Designing a minibinder against a DUF523 domain-containing protein

An arginine on a loop of the target reaches into a row of acidic side chains on the binder's first helix. Around it lie more arginines and several aromatic residues, on loops and short stretches of strand. The target is a DUF523 domain-containing protein from Pseudomonadota, possibly one domain of it, and the binder is a 71-residue, two-helix minibinder. Every structure and outcome here is computed, not measured in an assay.

Target: MTRGRDGVADAVVRPRLLVSACLLGEQVRYDGRRLPVDPSIARWAAAGVVVSCCPEVAGGLPVPRPAAEIAADGAVRCRDGRNVSAPFRRGAEAALALCRRHAIRLALLQERSPSCGVSRIYDGSFSGRLVAGSGVTAALLRRHGIRVFGPHQLREVAQALQSEAG

Starting binder: MKKIYRKMKAAALRFYGGLIDDIEDFLEDLHDKGIITQAEEEELRDKYVKPLVDARNALYDKLEEKEKEAA

In silico complex, binder last:
């Protein structure tokens, strides 16, 4: 049904979704690999609603880099024992700052990452074992009221973007 | 020789990381679609993903040690 118009220009398109840079095909993964980009994510990026962030790179970590996992004590460690919690924390804070700068309340993050993992992360044993949990960035964003979605929840992201628009 | 070992480490991470991630994504999709149960997903990961993780770790460690030994 046609809505009436009052002659006022529609709202300016603005960033509304923070997206893990790897889901946008950027070469930021620990393994240096580029991921294919889902058509929905590509459409949102082309529409100007996406801000990209790789918290690990924003926190100062190189590409490629040794895999890291969250240990039982909550520290983020490489397999050789090196503690990388500080760069992970800096990257999470950078992601939050981007959300605040752009008034973003939605994030689409990659699973299994010790930074971005939404509902599943490796258990710190470097053996491929997954547990329920969130990465450092996902947890921080949630604590600050940002809705966090994983890559298998693209329909929910679309619904959330429509709700905020209208 | 340091540079060679460093490049081999990067290649190993890219090869194994990609293979592991592709298999993990496939298994998660099967579970999300109800084709396999959570228990079946865990069994398949233990059988087919864990050996790849172990191989990646072993190769990375060997190359890391060789890089440190290079003069």
């Amino acid at each position: 049904m046609t809505r009436g118009r009052d002659g006022v220009a529609d709202a300016v398109v603005r960033p509304r979704l923070l997206v893990s840079a790897c889901l946008l095909g950027e070469q930021v993964r620990y393994d240096g690999r580029r991921l294919p980009v889902d058509p929905s994510i590509a459409r949102w990026a082309a529409a100007g609603v996406v801000v990209s962030c790789c918290p690990e790179v924003a926190g100062g970590l190189p590409v490629p880099r040794p895999a890291a996992e969250i240990a039982a004590d909550g520290a983020v460690r490489c397999r050789d024992g090196r503690n990388v919690s500080a760069p992970f924390r800096r990257g999470a804070e950078a992601a939050l700052a981007l959300c605040r700068r752009h008034a973003i309340r939605l994030a689409l993050l990659q699973e299994r990452s010790p930074s971005c993992g939404v509902s599943r992360i490796y258990d710190g044993s470097f053996s491929g074992r997954l547990v329920a949990g969130s990465g450092v960035t996902a947890a921080l964003l949630r604590r600050h009221g940002i809705r966090v979605f994983g890559p298998h929840q693209l329909r929910e992201v679309a619904q959330a973007l429509q709700s905020e628009a209208g | 020789m340091k540079k060679i070992y460093r490049k081999m480490k990067a290649a190993a991470l890219r090869f194994y990381g990609g293979l592991i991630d592709d298999i993990e994504d496939f298994l998660e999709d099967l579970h999300d679609k109800g084709i396999i149960t959570q228990a079946e997903e865990e069994e398949l990961r233990d059988k087919y993903v864990k050996p790849l993780v172990d191989a990646r770790n072993a190769l990375y460690d060997k190359l890391e040690e060789k890089e440190k030994e290079a003069a």

That arginine is the target's R112. Each step makes replacements in the best design so far and is judged against it.

Problem 1. Binder G17 grazes target Y30 and D31, while E24 rests on target R112 and hydrogen-bonds to Y122. On the second helix, R56 hydrogen-bonds to target Y30, and N57 to the backbones of R79 and F126. Are G17W, E24D, R56L and N57E together a predicted improvement or a regression?

Solution. A regression, so the starting design stays. The variant cannot be placed reliably on the target. Added bulk at 17 or lost hydrogen bonds could be responsible, but no single replacement can be blamed.

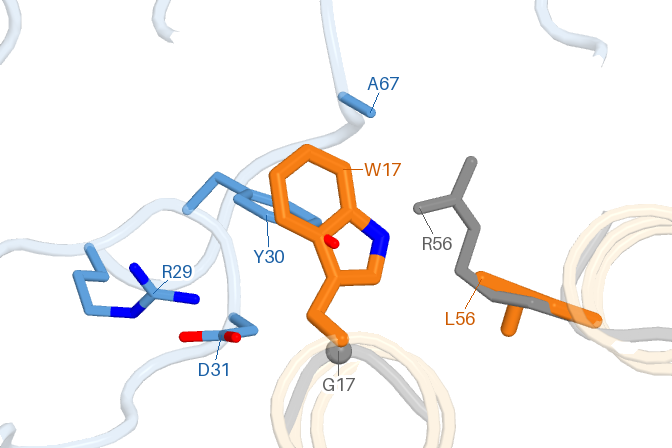
G17W and R56L, overlaid on the earlier pose, near target R29, Y30, D31 and A67, with old side chains gray, new ones orange and target residues blue. Only one of the repeated predictions is pictured each time, with dashes for its possible hydrogen bonds; the text counts only contacts that most of the models share.

Problem 2. Binder N57 lies against target R79 as well as making those backbone hydrogen bonds. After N57H, is the binder predicted to attach better?

Solution. No, about as before, and N57 stays. Histidine keeps the contacts and adds a hydrogen bond to R79. Like asparagine, it can donate and accept hydrogen bonds, which probably lets it stand in.

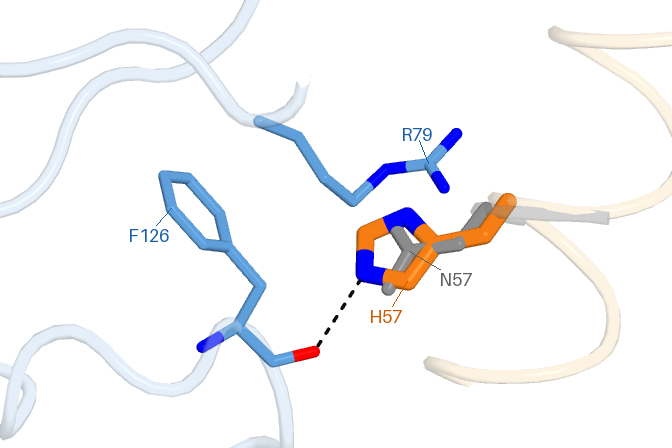
N57H beside target R79 and F126.

Problem 3. Binder E24, on the first helix, touches target R112 and hydrogen-bonds to Y122. Is E24Q expected to be a help, a hindrance or neither?

Solution. A help, and Q24 is carried forward. It keeps both contacts and adds a hydrogen bond to the backbone of target G128. Binder R45 also settles against G128, and N57 gains a hydrogen bond to R79. Glutamine has glutamate's reach but can donate a hydrogen bond, which likely suits a backbone carbonyl.

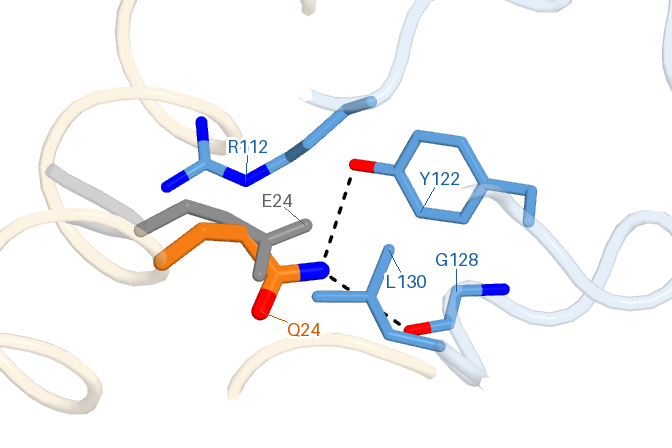
E24Q among target R112, Y122, G128 and L130.

Problem 4. Binder L13 leans on target D31, and R45 lies on G128 and L130, close to the like-charged R120. Binder R56 bonds to target Y30, and N57 to R79 and F126. Does combining L13Y, R45K, R56F and N57Y improve predicted binding, or is it a liability?

Solution. It is a liability, and all are dropped. Y13 reaches target Y30, P66 and the A67 backbone, but F56 has no lasting contact. Y57 touches R79 and F126 without hydrogen bonds, K45 loses its packing yet remains near R120, and binder K50 leaves target S127. The losses seem to outweigh the gains, though their shares are unknown.

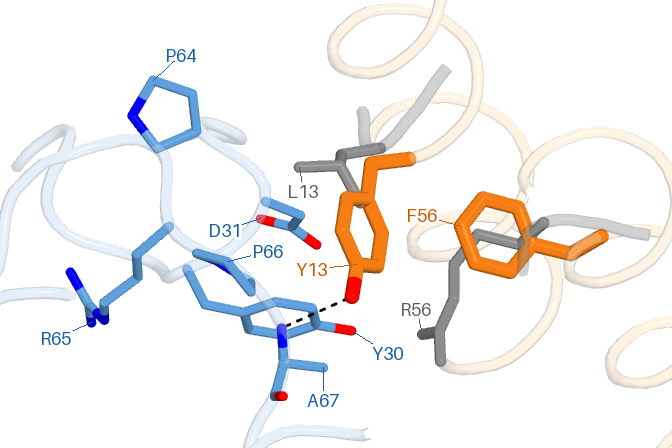
L13Y and R56F near target Y30, D31 and P64 to A67.

Problem 5. Binder G18, on the first helix, only brushes target D31 and R33. In modelled binding, is G18R an improvement or a regression?

Solution. A regression, so glycine stays. R18 presses on target R33, binder Q24 and R45 lose their contacts with G128, and R45 nears the like-charged R112. A side chain here may nudge the binder out of position.

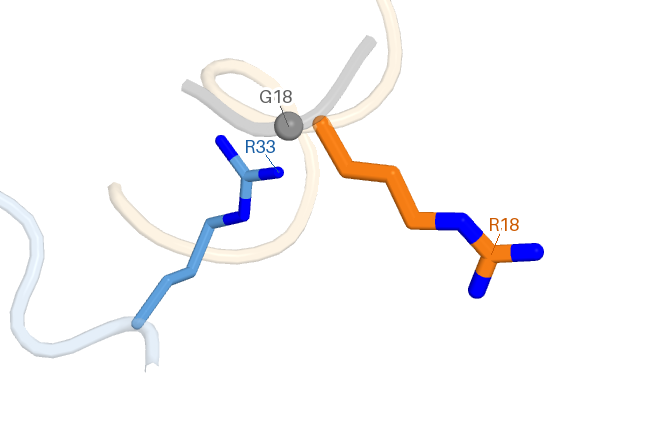
G18R against target R33.

Problem 6. One helical turn away, binder R14 rests on target G32 and R33. Is the binder expected to hold on better after R14A?

Solution. No, about as before, and R14 stays for now. Alanine just skims target D31 and R33, suggesting that the long side chain contributes little overall.

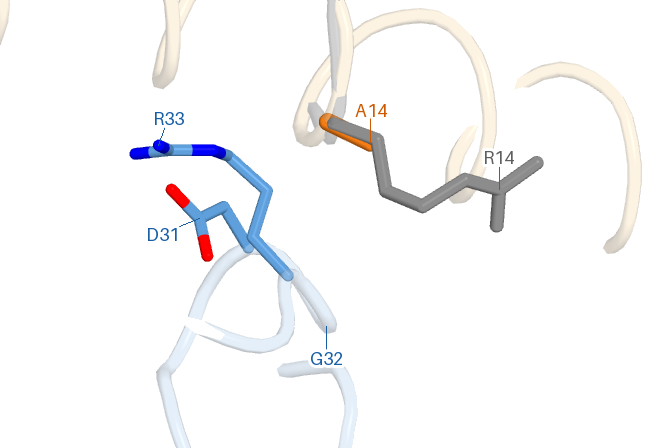
R14A near target D31, G32 and R33.

Problem 7. Return to binder G18 and its faint contact with target D31 and R33. What is the predicted verdict on G18A: help, hindrance or neither?

Solution. A large hindrance, and it is discarded. A18 meets target R33, and binder R45 comes away from G128. With arginine also worse, the helix probably passes too close to the target for any side chain. The contacts do not explain why the smaller one costs more.

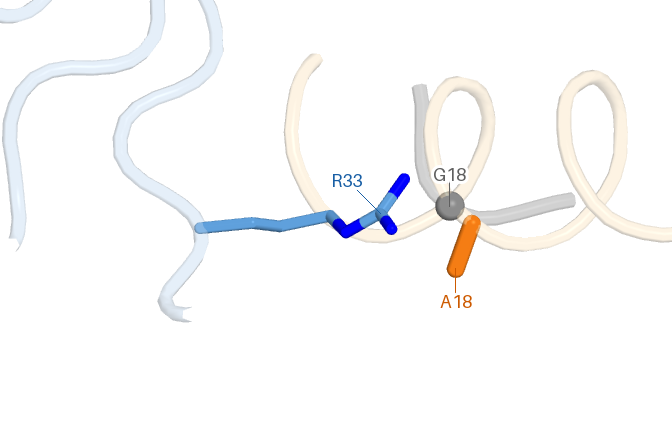
G18A against target R33.

Problem 8. Binder D21, on the first helix, forms salt bridges with target R29, R33 and R112, although the acidic target D31 is near. Does D21N improve computed binding, or is it a liability?

Solution. It is a severe liability, and D21 stays. No dependable binding arrangement emerges. Asparagine has nearly the same shape without the charge, so this arginine cluster probably needs a negative partner.

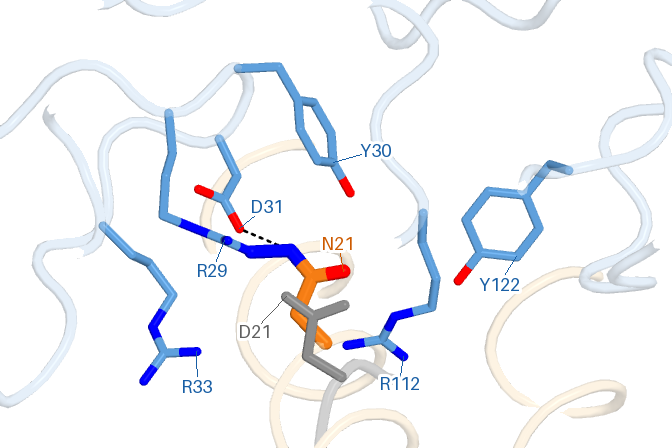
D21N among target R29, Y30, D31, R33, R112 and Y122.

Problem 9. Binder Y60, late in the second helix, now makes only glancing contact with target P66. Is Y60F a predicted gain or a setback?

Solution. Neither; it performs on par, and Y60 is kept. Phenylalanine grazes target R79 instead. The hydroxyl appears to matter little at this edge of the interface.

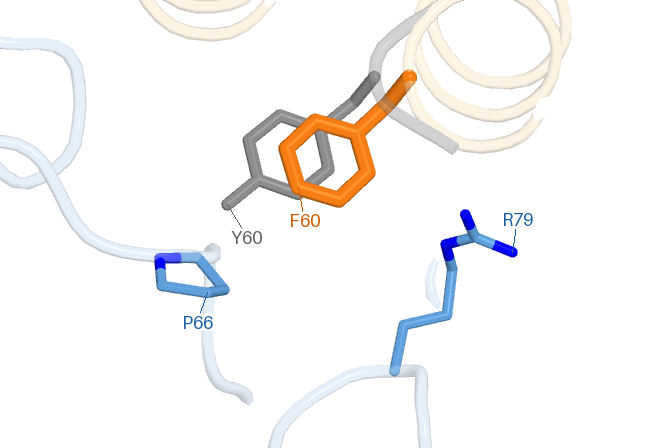
Y60F near target P66 and R79.

Problem 10. Binder E41, early in the second helix, forms a salt bridge with target R120. After E41W, does the modelled binder attach better?

Solution. No, it attaches much less well, so E41 remains. The variant's position on the target becomes uncertain. Tryptophan cannot form the salt bridge and is far bulkier, and either difference could account for the loss.

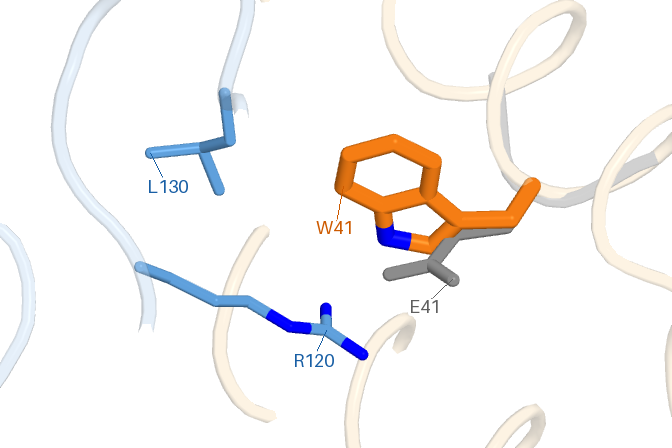
W41 from the E41W variant, overlaid on the earlier pose, near target R120 and L130.

Problem 11. Binder A10, on the first helix, sits against target P64. Would A10G help predicted binding, hinder it or do neither?

Solution. Neither, really, and A10 stays. Glycine is in faint contact with target D31 and P64, so the methyl group seems to add little.

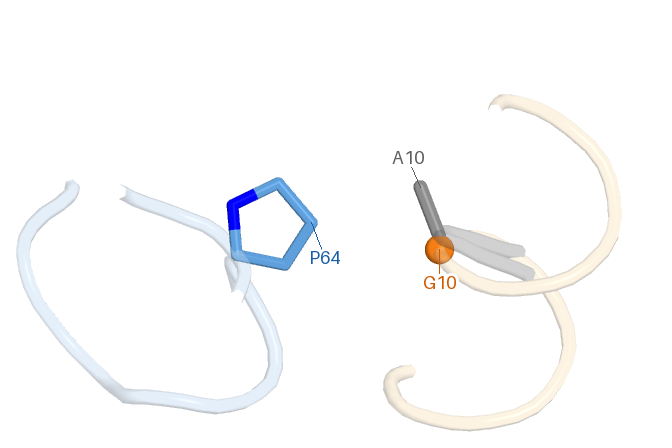
A10G beside target P64.

Problem 12. Consider binder D21 again, paired with target R29, R33 and R112. Is D21E expected to improve binding, or to be a liability?

Solution. It is a major liability and is dropped. The variant has no well-defined place on the target, although the charge is preserved. Taken with D21N, this suggests that the site needs both a negative charge and aspartate's short reach.

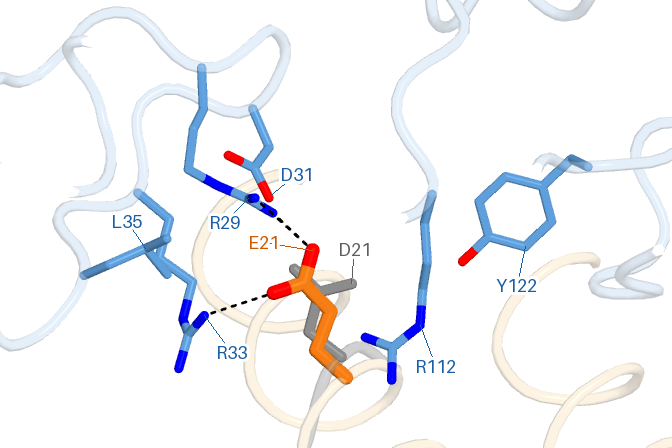
D21E among target R29, D31, R33, L35, R112 and Y122.

Problem 13. Binder L13, on the first helix, lies against target D31. For predicted binding, is L13R an improvement or a regression?

Solution. A large regression, so leucine stays. Pairing arginine with D31 might look attractive, but no reliable complex is predicted. A long, positive side chain may fit poorly on a surface already rich in arginines.

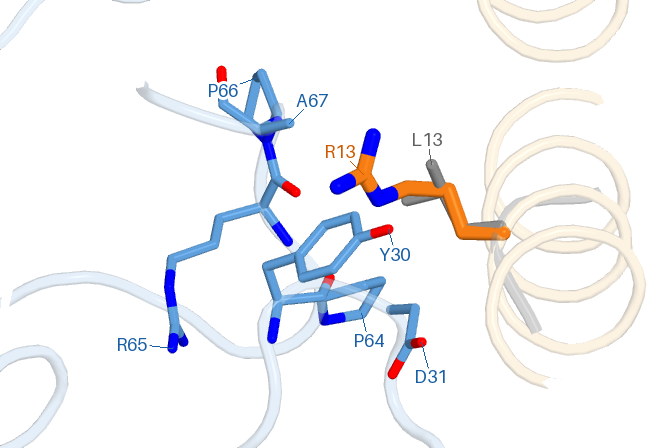
L13R, overlaid on the earlier pose, near target Y30, D31 and P64 to A67.

Problem 14. Binder N57 hydrogen-bonds to target R79 and the F126 backbone. After N57I, is the binder predicted to attach more firmly?

Solution. No, far less firmly, and N57 is retained. The variant finds no convincing placement. Isoleucine's branched, nonpolar side chain cannot hydrogen-bond. Since histidine keeps the bonds and is tolerated, they probably matter here.

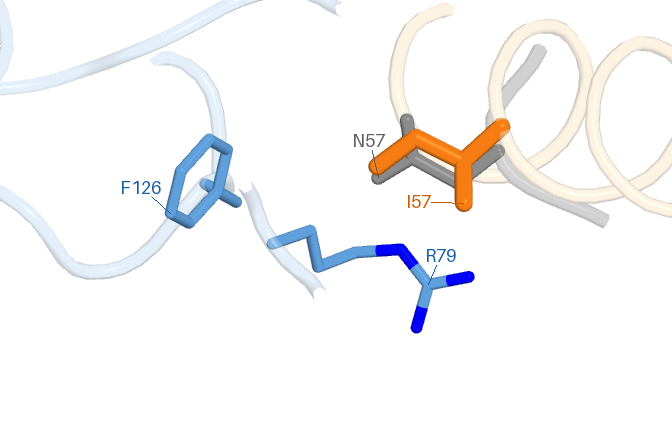
N57I beside target R79 and F126.

Problem 15. Binder R45, on the second helix, lies on target G128 and L130, with the positive R120 close by. Is R45N a help, a hindrance or neither for computed binding?

Solution. A help, and N45 joins Q24 in the best design so far. It hydrogen-bonds to the G128 backbone, and Q24 now also rests on target Y122. The gain likely comes from trading charge repulsion for a short polar contact.

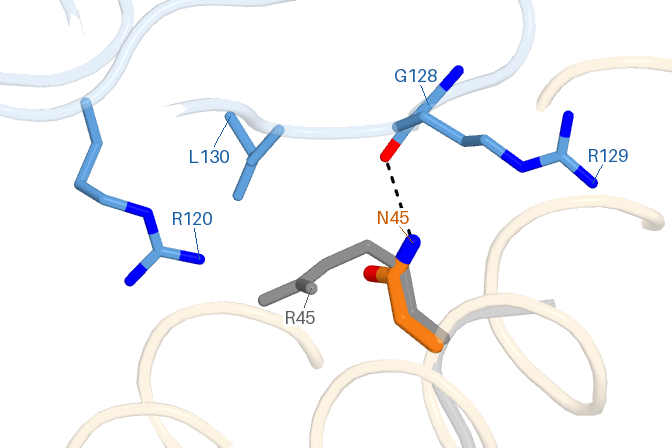
R45N near target R120, G128, R129 and L130.

Problem 16. Binder M1, at the chain's start, and Q38, on the second helix, make no lasting target contact. R14 touches target R33, and N57 bonds to R79 and F126. Do M1N, R14A, Q38A and N57H together improve predicted binding, or are they a liability?

Solution. They improve it, and all are kept. N1 and A38 stay clear of the target, and A14 touches R33. H57 holds R79 and the F126 backbone, though the backbone hydrogen bond with R79 is gone. R14A and N57H were each neutral alone in earlier designs, so none can take the credit, and the contacts do not explain the gain.

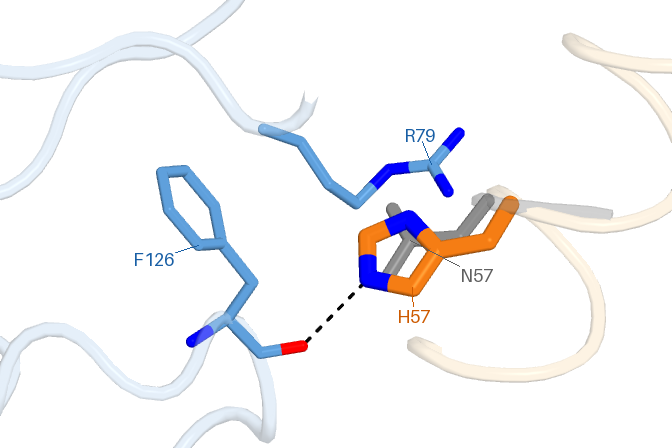
N57H beside target R79 and F126.

The best design overall carries M1N, R14A, E24Q, Q38A, R45N and N57H. It has a confidently modelled interface and is predicted to bind far better than the start.

Final binder: NKKIYRKMKAAALAFYGGLIDDIQDFLEDLHDKGIITAAEEEELNDKYVKPLVDARHALYDKLEEKEKEAA

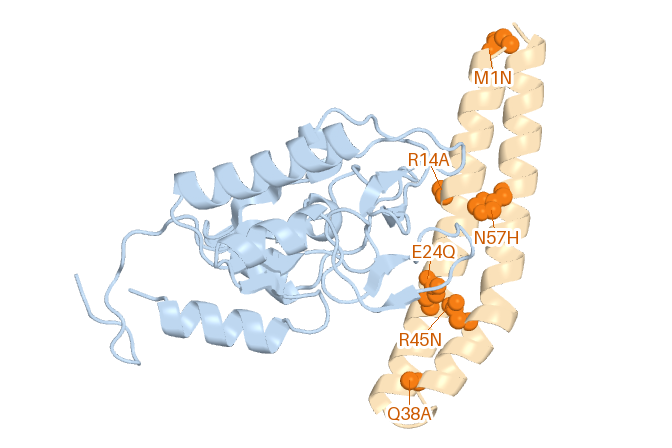
The final complex, with the target pale blue, the binder pale orange and side chains that differ from the start as orange spheres.

The predictions favor a binder that meets this target's arginines with well-placed acids. Position 21 calls for aspartate against target R29, R33 and R112, and position 41 for glutamate against R120. Further salt bridges, never tested by replacement, join binder D25 to target R112, E28 to R112 and R120, E42 and D46 to R129, and D61 to R79.

Near the target's G128 backbone, the predictions prefer neutral amides: glutamine at 24 and asparagine at 45. Position 57 suits asparagine or histidine, which can hydrogen-bond to target R79 and the F126 backbone. Glycine is favored at 18 and leucine over arginine at 13, while positions 10, 14 and 60 tolerate the smaller residues tried. The changes to avoid are a side chain at 18, a neutral or longer one at 21, tryptophan at 41, isoleucine at 57, and positive charge close to the target's arginines.